The target is an ACR family protein from Xanthomonadales. Its binding site is made mostly of loops, with a short stretch of helix and a little strand alongside, and the binder is an 83-residue helical minibinder. Nothing here is measured at the bench: every structure and every outcome comes from a computer prediction.

Target sequence: MKTWFLAVLVLLAGCANAASPTYTPVTVVLHGQRFSVELATDNAQRQRGLMMRQSLPADHGMLFVFPRTEPQAFWMKNTLIPLDMLYFDAARQLVSMQLSVPPCRADPCPVYPSEGPARYVLELSGGTARRTGVQPGDELKIEGEIGPVR

Starting binder: MLTEEELKELFERIQSYKSGGPNFSEFISEVMEEISDKYSEEELEELLEILEKIMEKYKEDPPFYMLVEFFYSVVKFELKERR

Modelled complex:
């Protein structure tokens, strides 16, 4: 039994951790760099995203996975730290990026679209893509199990 | 035909979406369906020109401009899928 239940305070043998969301970690490799990621594979997970996070380690992020490959758009509503948004197509190749996107603490919040159809979106701490040297066409390698996507 | 006024109304509507509420990805799906279902190829080409003019008019207003840019990319995607 894993501690994937956020805010469930029913005591199971040492698994009450109300401060962390219960995402399944996976490792991705991009441009030779390894990142641990939380998965967002259903509507509720994708909608929550990285909202309200006070910080994000330089080697950690969130991988959003969609049921269809189509233009995507993200926003930074209630996101407290700057993020890099990296858009990948169904072949897991980087198609476009939105870099060092600033927090949005007050309306209006802009929408940050992909420049083409995307199936996967990787959010990393702002500045990571530049430091890593990623370029359009780079392949995202995924290590671990994604599970069902809804 | 989608108008500038309708785009502004949509922009205001999405600003009311709450963290954890009805959801931005559902809005994305609705845009995709409307563009796919309600426009002929000729109307989509006309809409693309309208969106270009709106983007030029609002190039100094990034929040609204970027929403229009999303609609532009959706129309381009749909035209490509039909061809």
């Amino acid at each position: 039994m894993k501690t994937w239940f956020l805010a469930v305070l029913v005591l199971l043998a040492g698994c009450a951790n109300a401060a962390s969301p219960t995402y399944t970690p996976v490792t991705v490799v991009l441009h030779g760099q390894r990142f641990s990621v939380e998965l967002a594979t259903d509507n509720a997970q994708r909608q929550r995203g990285l909202m309200m996070r006070q910080s994000l380690p330089a080697d950690h992020g969130m991988l959003f996975v969609f049921p269809r490959t189509e233009p995507q758009a993200f926003w930074m509503k209630n996101t407290l730290i700057p993020l890099d948004m990296l858009y990948f197509d169904a072949a897991r190749q980087l198609v476009s990026m939105q870099l060092s996107v600033p927090p949005c603490r007050a309306d209006p919040c802009p929408v940050y679209p992909s420049e083409g159809p995307a199936r996967y979106v990787l959010e990393l701490s702002g500045g990571t893509a530049r430091r890593t040297g990623v370029q359009p066409g780079d392949e995202l390698k995924i290590e671990g199990e994604i599970g069902p996507v809804r | 035909m989608l108008t500038e006024e309708e785009l502004k109304e949509l922009f205001e509507r999405i600003q009311s979406y709450k963290s954890g509420g009805p959801n931005f990805s559902e809005f994305i799906s609705e845009v995709m369906e409307e563009i796919s279902d309600k426009y002929s190829e000729e109307e989509l080409e006309e809409l693309l020109e309208i969106l270009e003019k709106i983007m030029e008019k609002y190039k100094e207003d990034p929040p609204f401009y970027m929403l229009v840019e999303f609609f532009y990319s959706v129309v381009k995607f749909e035209l490509k899928e039909r061809r």

At the start, binder helix 1 and the loop after it lie against target W75, K77, N78 and P108. Helix 2 reaches target E70, P71, A73, W75 and V111, while helix 4 covers a proline-rich surface that includes target P71, P110 and P117. Each mutant is compared with the working design, the best one so far. Residues belong to the binder unless marked as the target's.

Q: In helix 2, F24 rests on target A73, W75 and V111, while E26 has no steady partner. Is F24V/E26Q predicted to enhance affinity, reduce it or leave it alone?

A: Enhance it, and this becomes the working design. The binder shifts, and V24 forms a backbone hydrogen bond with target A73 while packing against target A73, F74 and W75. Q26 meets target N43 and Q47, and G21 gains hydrogen bonds to target Q47 and W75, though some helix 1 contacts go. The smaller valine may let the backbones draw together, but the credit belongs to the pair.

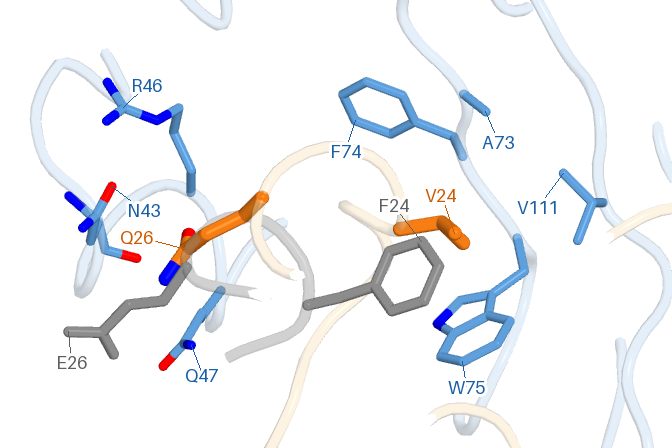
F24V/E26Q near target N43, Q47, A73 and W75, with old side chains gray, new ones orange and target residues blue. In every panel, a dashed line is a polar contact in that particular model; a bond that most other predictions lack is treated as absent in the text.

Q: Loop residue Y17 now only grazes the target around Q47 and K77, and V31 in helix 2 brushes target V8. Would Y17K/V31N be expected to bind less well?

A: Yes, less well. K17 finds target W75 and K77, and N31 has no steady contact. The binder moves and gives up both new G21 hydrogen bonds, which may outweigh the helix 1 contacts it recovers.

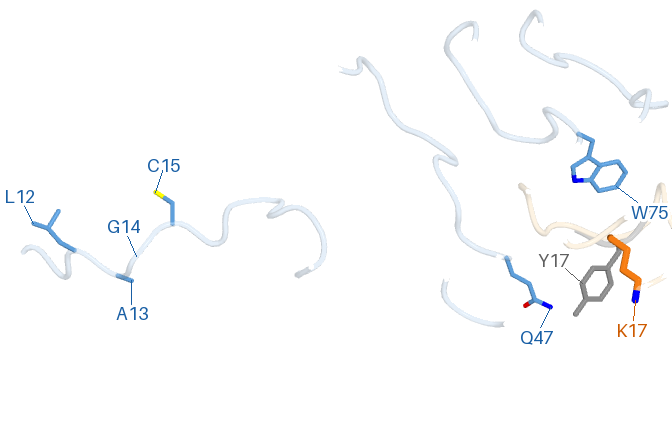
Y17K with target Q47 and W75.

Q: E34 in helix 2 lies on target W4 and V8, and F70 in helix 4 covers target P71, Q72, A73 and P113. How does modelled binding shift, if at all, with E34Q/F70M?

A: It shifts sharply downward. Q34 holds nothing steadily, M70 misses target P113, and M66 comes off target P110. A flexible methionine may fill this patch less well than a flat ring, although both replacements cost contacts.

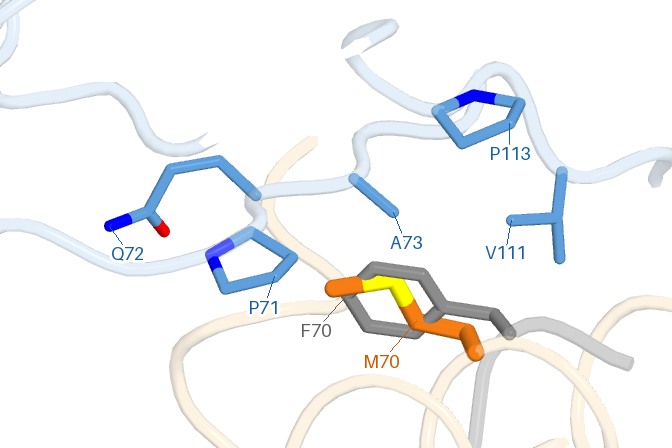
F70M beside target P71, Q72, A73 and P113.

Q: L2 packs against target W4 and F5, and E30 in helix 2 skims target L12 and N43. Is L2A/E30L the better binder in the prediction?

A: No, it is a much poorer one. A2 loses its hold, L30 only grazes target L12, and V24 leaves target F74. Trimming the leucine removes hydrophobic packing, but helix 1 gains contacts, so the size of the drop is hard to explain.

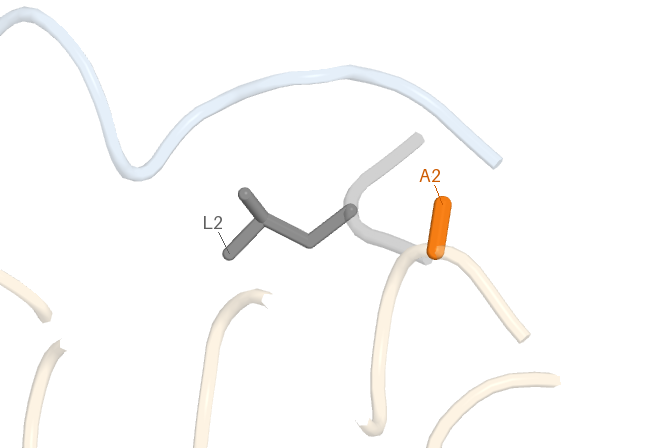
L2A, with no target residue close enough to be drawn.

Q: Q15 in helix 1 touches target K77 and P108. Loop residue P22 nestles against target G49, F64 and F74, with a backbone hydrogen bond to target W75. What would you expect Q15Y/P22W to do to binding?

A: Probably weaken it a great deal. Y15 keeps the same contacts, but W22 moves toward target R46 and Q47, and the backbone bonds of positions 21 and 22 to target W75 disappear. Tryptophan is likely too large for the proline's niche, and it does not stiffen the loop as proline does.

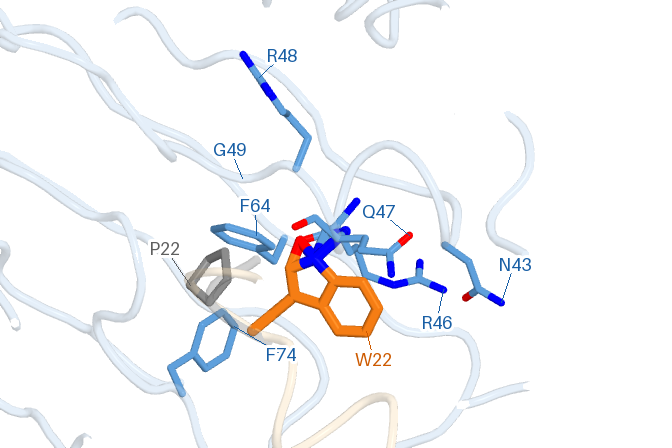
P22W among target R46, Q47, G49, F64 and F74.

Q: In helix 4, S73 has no steady contact and F77 lies on target E70, P71 and P117. Is S73L/F77Y predicted to be affinity-enhancing, affinity-reducing or neutral?

A: Strongly affinity-reducing. L73 merely brushes target S114, Y77 loses target E70, and Q26 lets go of target N43 and Q47. The added bulk may unsettle how the binder sits, though neither replacement can be singled out.

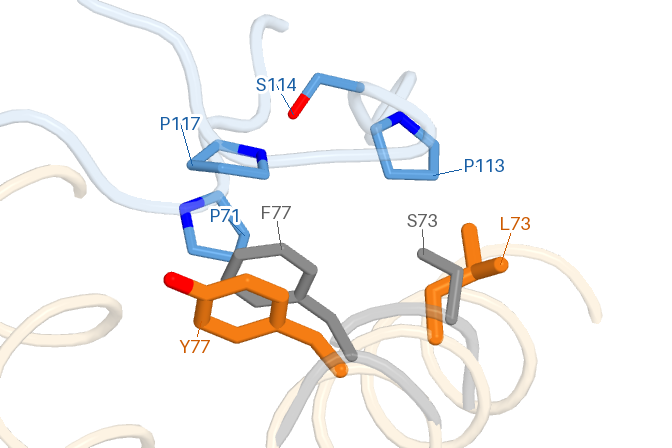
S73L/F77Y near target P71, S114 and P117.

Q: L67 in helix 4 touches target V111, and F70 spans target P71 to A73 as well as P113. Would L67I/F70H bind less well in the model?

A: No, about as well, so the working design stays. H70 keeps target P71, Q72 and A73, while I67 makes only glancing contacts. The G21 hydrogen bonds go and a few contacts appear elsewhere. Histidine's flat ring may be a passable substitute for phenylalanine's.

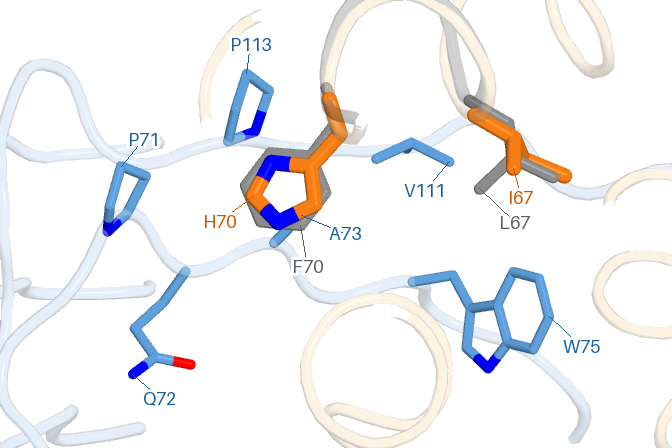
L67I/F70H with target P71, Q72, A73 and V111.

Q: Y17 sits loosely near target Q47 and K77, and Q26 packs against target N43 and Q47. Which way, if any, does predicted binding move with Y17L/Q26K?

A: Downward. L17 reaches target W75, but K26 keeps only target N43, and in the shifted pose P22 loses its backbone bond to target W75. A positive charge may be unwelcome so near target R46.

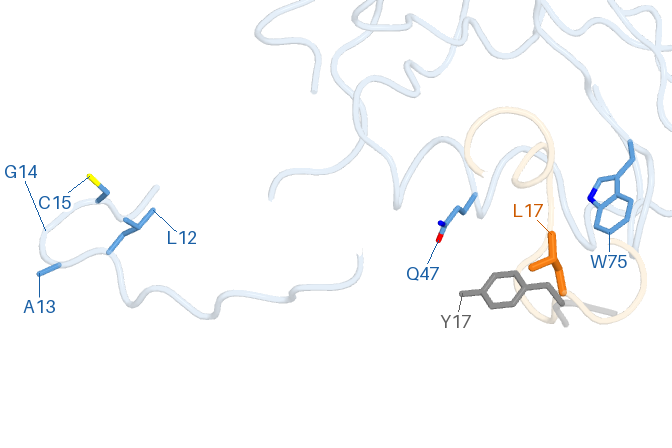
Y17L near target Q47 and W75.

Q: Y17 has only fleeting contacts, and I35 in helix 2 just reaches target W4. Is Y17H/I35P computed to be a better binder than the working design?

A: No, a poorer one. H17 gains a backbone hydrogen bond to target K77, and P35 has no steady contact. The contacts don't account for the decline, but proline tends to disrupt helices and may do so here.

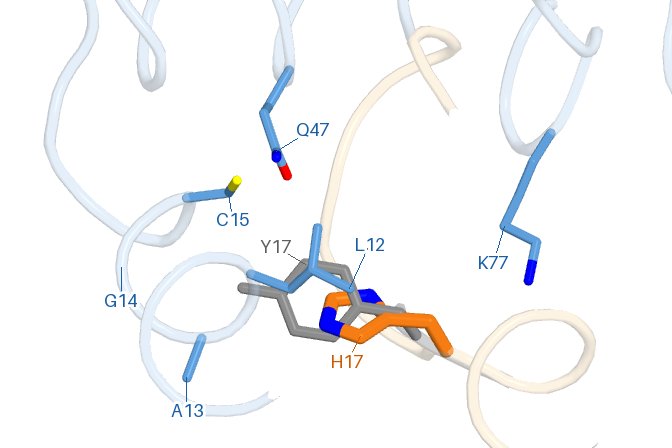
Y17H with target Q47 and K77.

Q: V24 bonds to the backbone of target A73 and packs against target F74 and W75, while Q26 meets target N43 and Q47. What should V24F/Q26D do to predicted binding strength?

A: Weaken it greatly. The binder shifts, F24 loses the bond to target A73, D26 hardly reaches target N43, and both G21 hydrogen bonds vanish. This resembles the start, with phenylalanine at 24 and an acid at 26, and again suggests that a large ring holds the backbones apart.

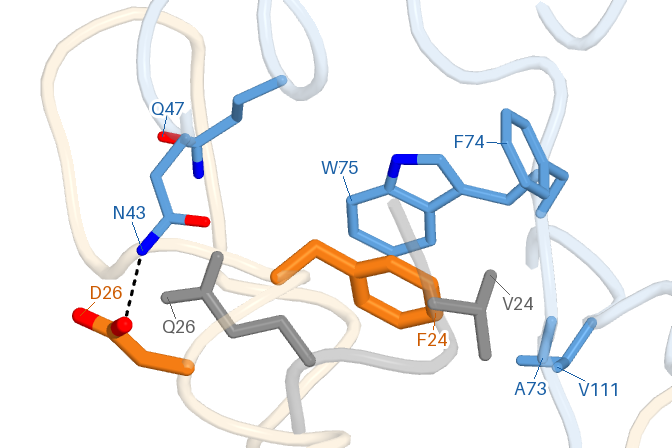
V24F/Q26D among target N43, Q47, A73, F74 and W75.

Q: E30 lightly touches target L12 and N43, and S73 has no regular partner. How would you classify the predicted effect of E30D/S73P on affinity?

A: Strongly affinity-reducing. The model cannot place this mutant with confidence, so there are no contacts to interpret. A proline within helix 4 could distort the surface that carries F70 and F77.

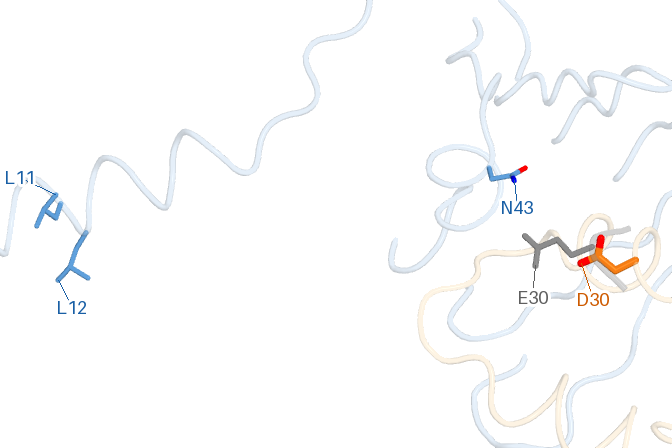
E30D with target L11, L12 and N43.

Q: V24 and S25 both pair with the backbone of target A73, and S25 also hydrogen-bonds to target Q72. Would V24I/S25Q be predicted to bind less well?

A: Yes, less well. I24 still packs against the target and Q25 finds a hydrogen bond to target E70, but neither keeps its bonds to target A73. Both side chains are larger, and this close approach seems to leave little room.

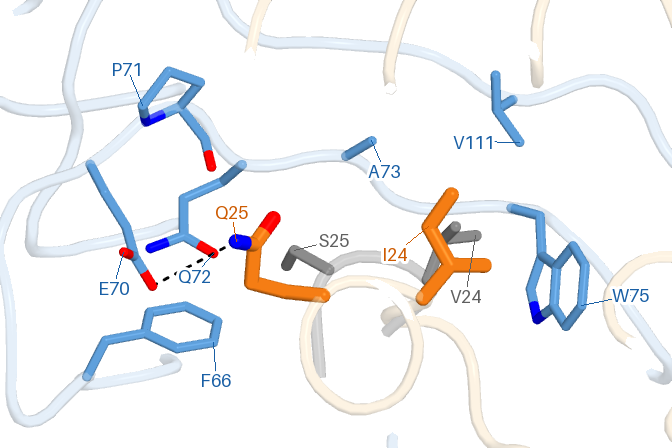
V24I/S25Q beside target E70, Q72, A73 and W75.

Q: In the loop, Y17 grazes target Q47 and K77, and N23 packs against target R46, F66 and F74. How does computed binding respond to Y17D/N23S?

A: It shifts upward, and this is the new working design. D17 makes a backbone hydrogen bond to target K77, and S23 keeps target F74. Q26 loses target Q47 but gains hydrogen bonds to target N43 and R46, perhaps using room the smaller serine frees. Lysine and histidine at 17 also bonded to target K77, so any advantage of aspartate may lie in its negative charge.

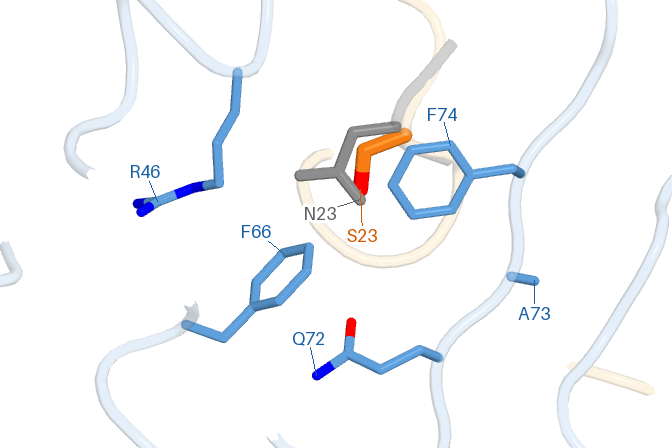
N23S near target R46, F66 and F74.

Q: Loop residues S19 and G20 both skim target Q47, and G20 also brushes target M51. Does the model make S19D/G20A the better binder?

A: Yes, it is the better binder, and both replacements carry forward. D19 still only skims target Q47, but A20 packs against target W75 and K77, while P22 and F27 each lose a contact. Alanine adds a little surface and may steady the loop, and aspartate could suit the nearby lysine of the target.

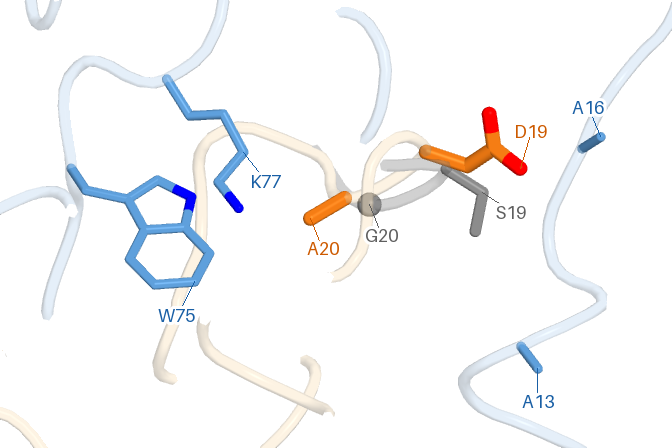
S19D/G20A with target W75 and K77.

Q: F27 in helix 2 now scarcely touches target Q47, and P63 in helix 4 rests on target P108. What change in binding, if any, would you expect from F27L/P63M?

A: Probably stronger binding, and this mutant becomes the working design. L27 packs against target W75, M63 spans target P108 and P110, and K18 gains a backbone hydrogen bond to target N78. A few contacts lapse, including F70's with target P113. Leucine may fit the tryptophan more comfortably, and methionine reaches farther than proline.

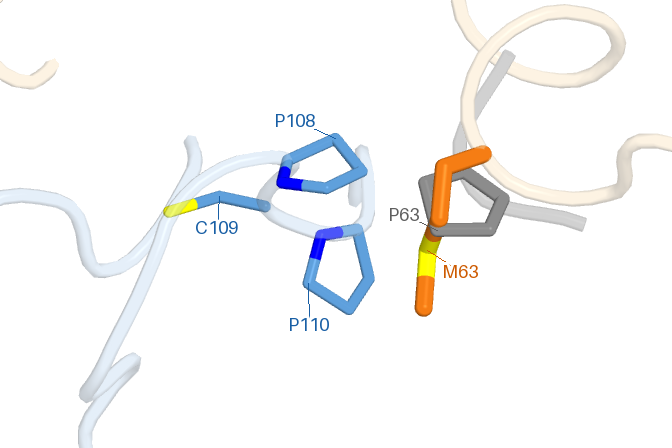
P63M against target P108, C109 and P110.

Q: K18 makes that backbone bond to target N78, and F70 covers target P71, Q72 and A73. Is K18N/F70N modelled as enhancing, reducing or neutral for affinity?

A: Reducing, by a wide margin. N18 keeps its bond, but N70 touches only target A73, and M66 slips off target P110. The small, polar asparagine probably leaves the ring's patch uncovered.

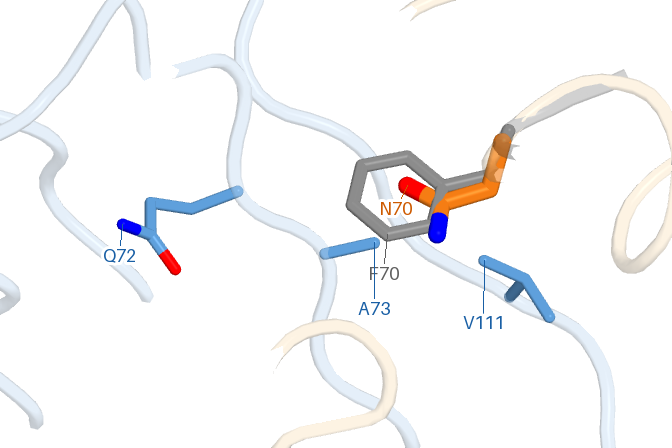
F70N near target Q72, A73 and V111.

Q: F70 and F77 both pack against target P71, and F77 also reaches target E70 and P117. Would F70N/F77Y be expected to bind less well than the working design?

A: Yes, far less well. Y77 keeps all three partners, while N70 again holds only target A73 and M66 again loses target P110. The repeated pattern points toward position 70, although tyrosine at 77 may contribute.

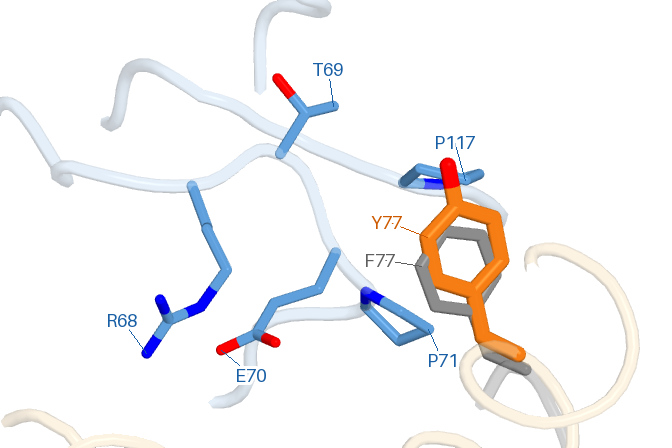
F77Y with target E70, P71 and P117.

Q: K18 bonds through its backbone to target N78, and S25 hydrogen-bonds to target Q72 and A73. Where does predicted binding go with K18G/S25E?

A: Steeply downward, and no pose is reliable enough to read contacts from. Glutamate may be too long for serine's place, as glutamine seemed to be, and glycine may loosen the loop.

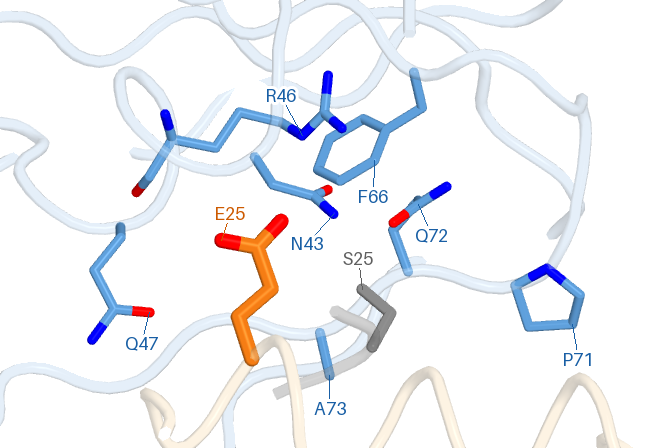
S25E near target F66, P71, Q72 and A73.

Q: In helix 4, M63 lies across target P108 and P110, and L67 touches target V111. Is M63L/L67N predicted to be the better binder?

A: No, it is a poorer one. L63 keeps both prolines, but N67 only grazes target W75 and V111. A polar amide is probably a poor match for that hydrophobic surface.

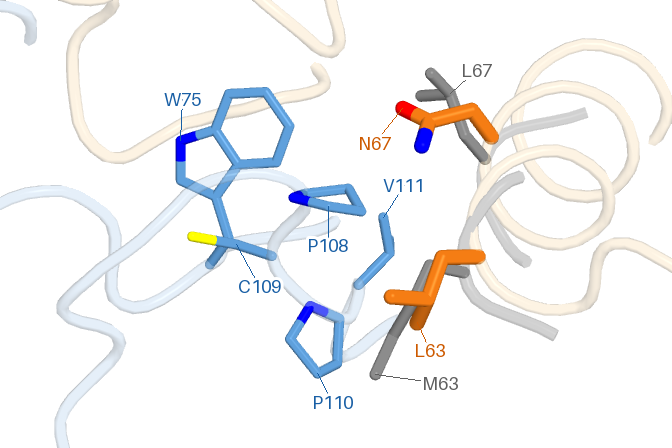
M63L/L67N with target W75, P108, P110 and V111.

The best design overall carries Y17D/S19D/G20A/N23S/F24V/E26Q/F27L/P63M. It is predicted to bind far better than the start, with a confidently modelled interface.

Final binder: MLTEEELKELFERIQSDKDAGPSVSQLISEVMEEISDKYSEEELEELLEILEKIMEKYKEDPMFYMLVEFFYSVVKFELKERR

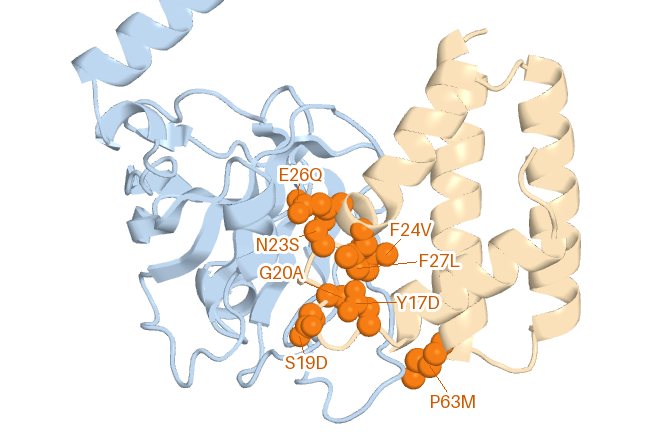
The final complex, with the target pale blue, the binder pale orange and the side chains that differ from the start as orange spheres.

Because replacements always come in pairs, preferences at single positions remain inferences. Above all, the predictions favor a loop and a first turn of helix 2 that lie close enough for backbone hydrogen bonds to target A73, W75, K77 and N78. That means compact side chains: A20, G21, S23, V24 and S25, with P22 tucked against target F64 and F74. Aspartates at 17 and 19 accompany predicted gains, and glutamine at 26 supplies hydrogen bonds to target N43 and R46.

Around this core, the predictions favor hydrophobic cover: I14 and L27 on target W75, and M63, M66 and L67 across target P108, P110 and V111. Position 70 appears to need a flat ring over target P71 to A73, and phenylalanine remains the choice at 77. They disfavor extra bulk at 22, 24 and 25, lysine or aspartate at 26, asparagine at 67 or 70, and new prolines within helices 2 and 4.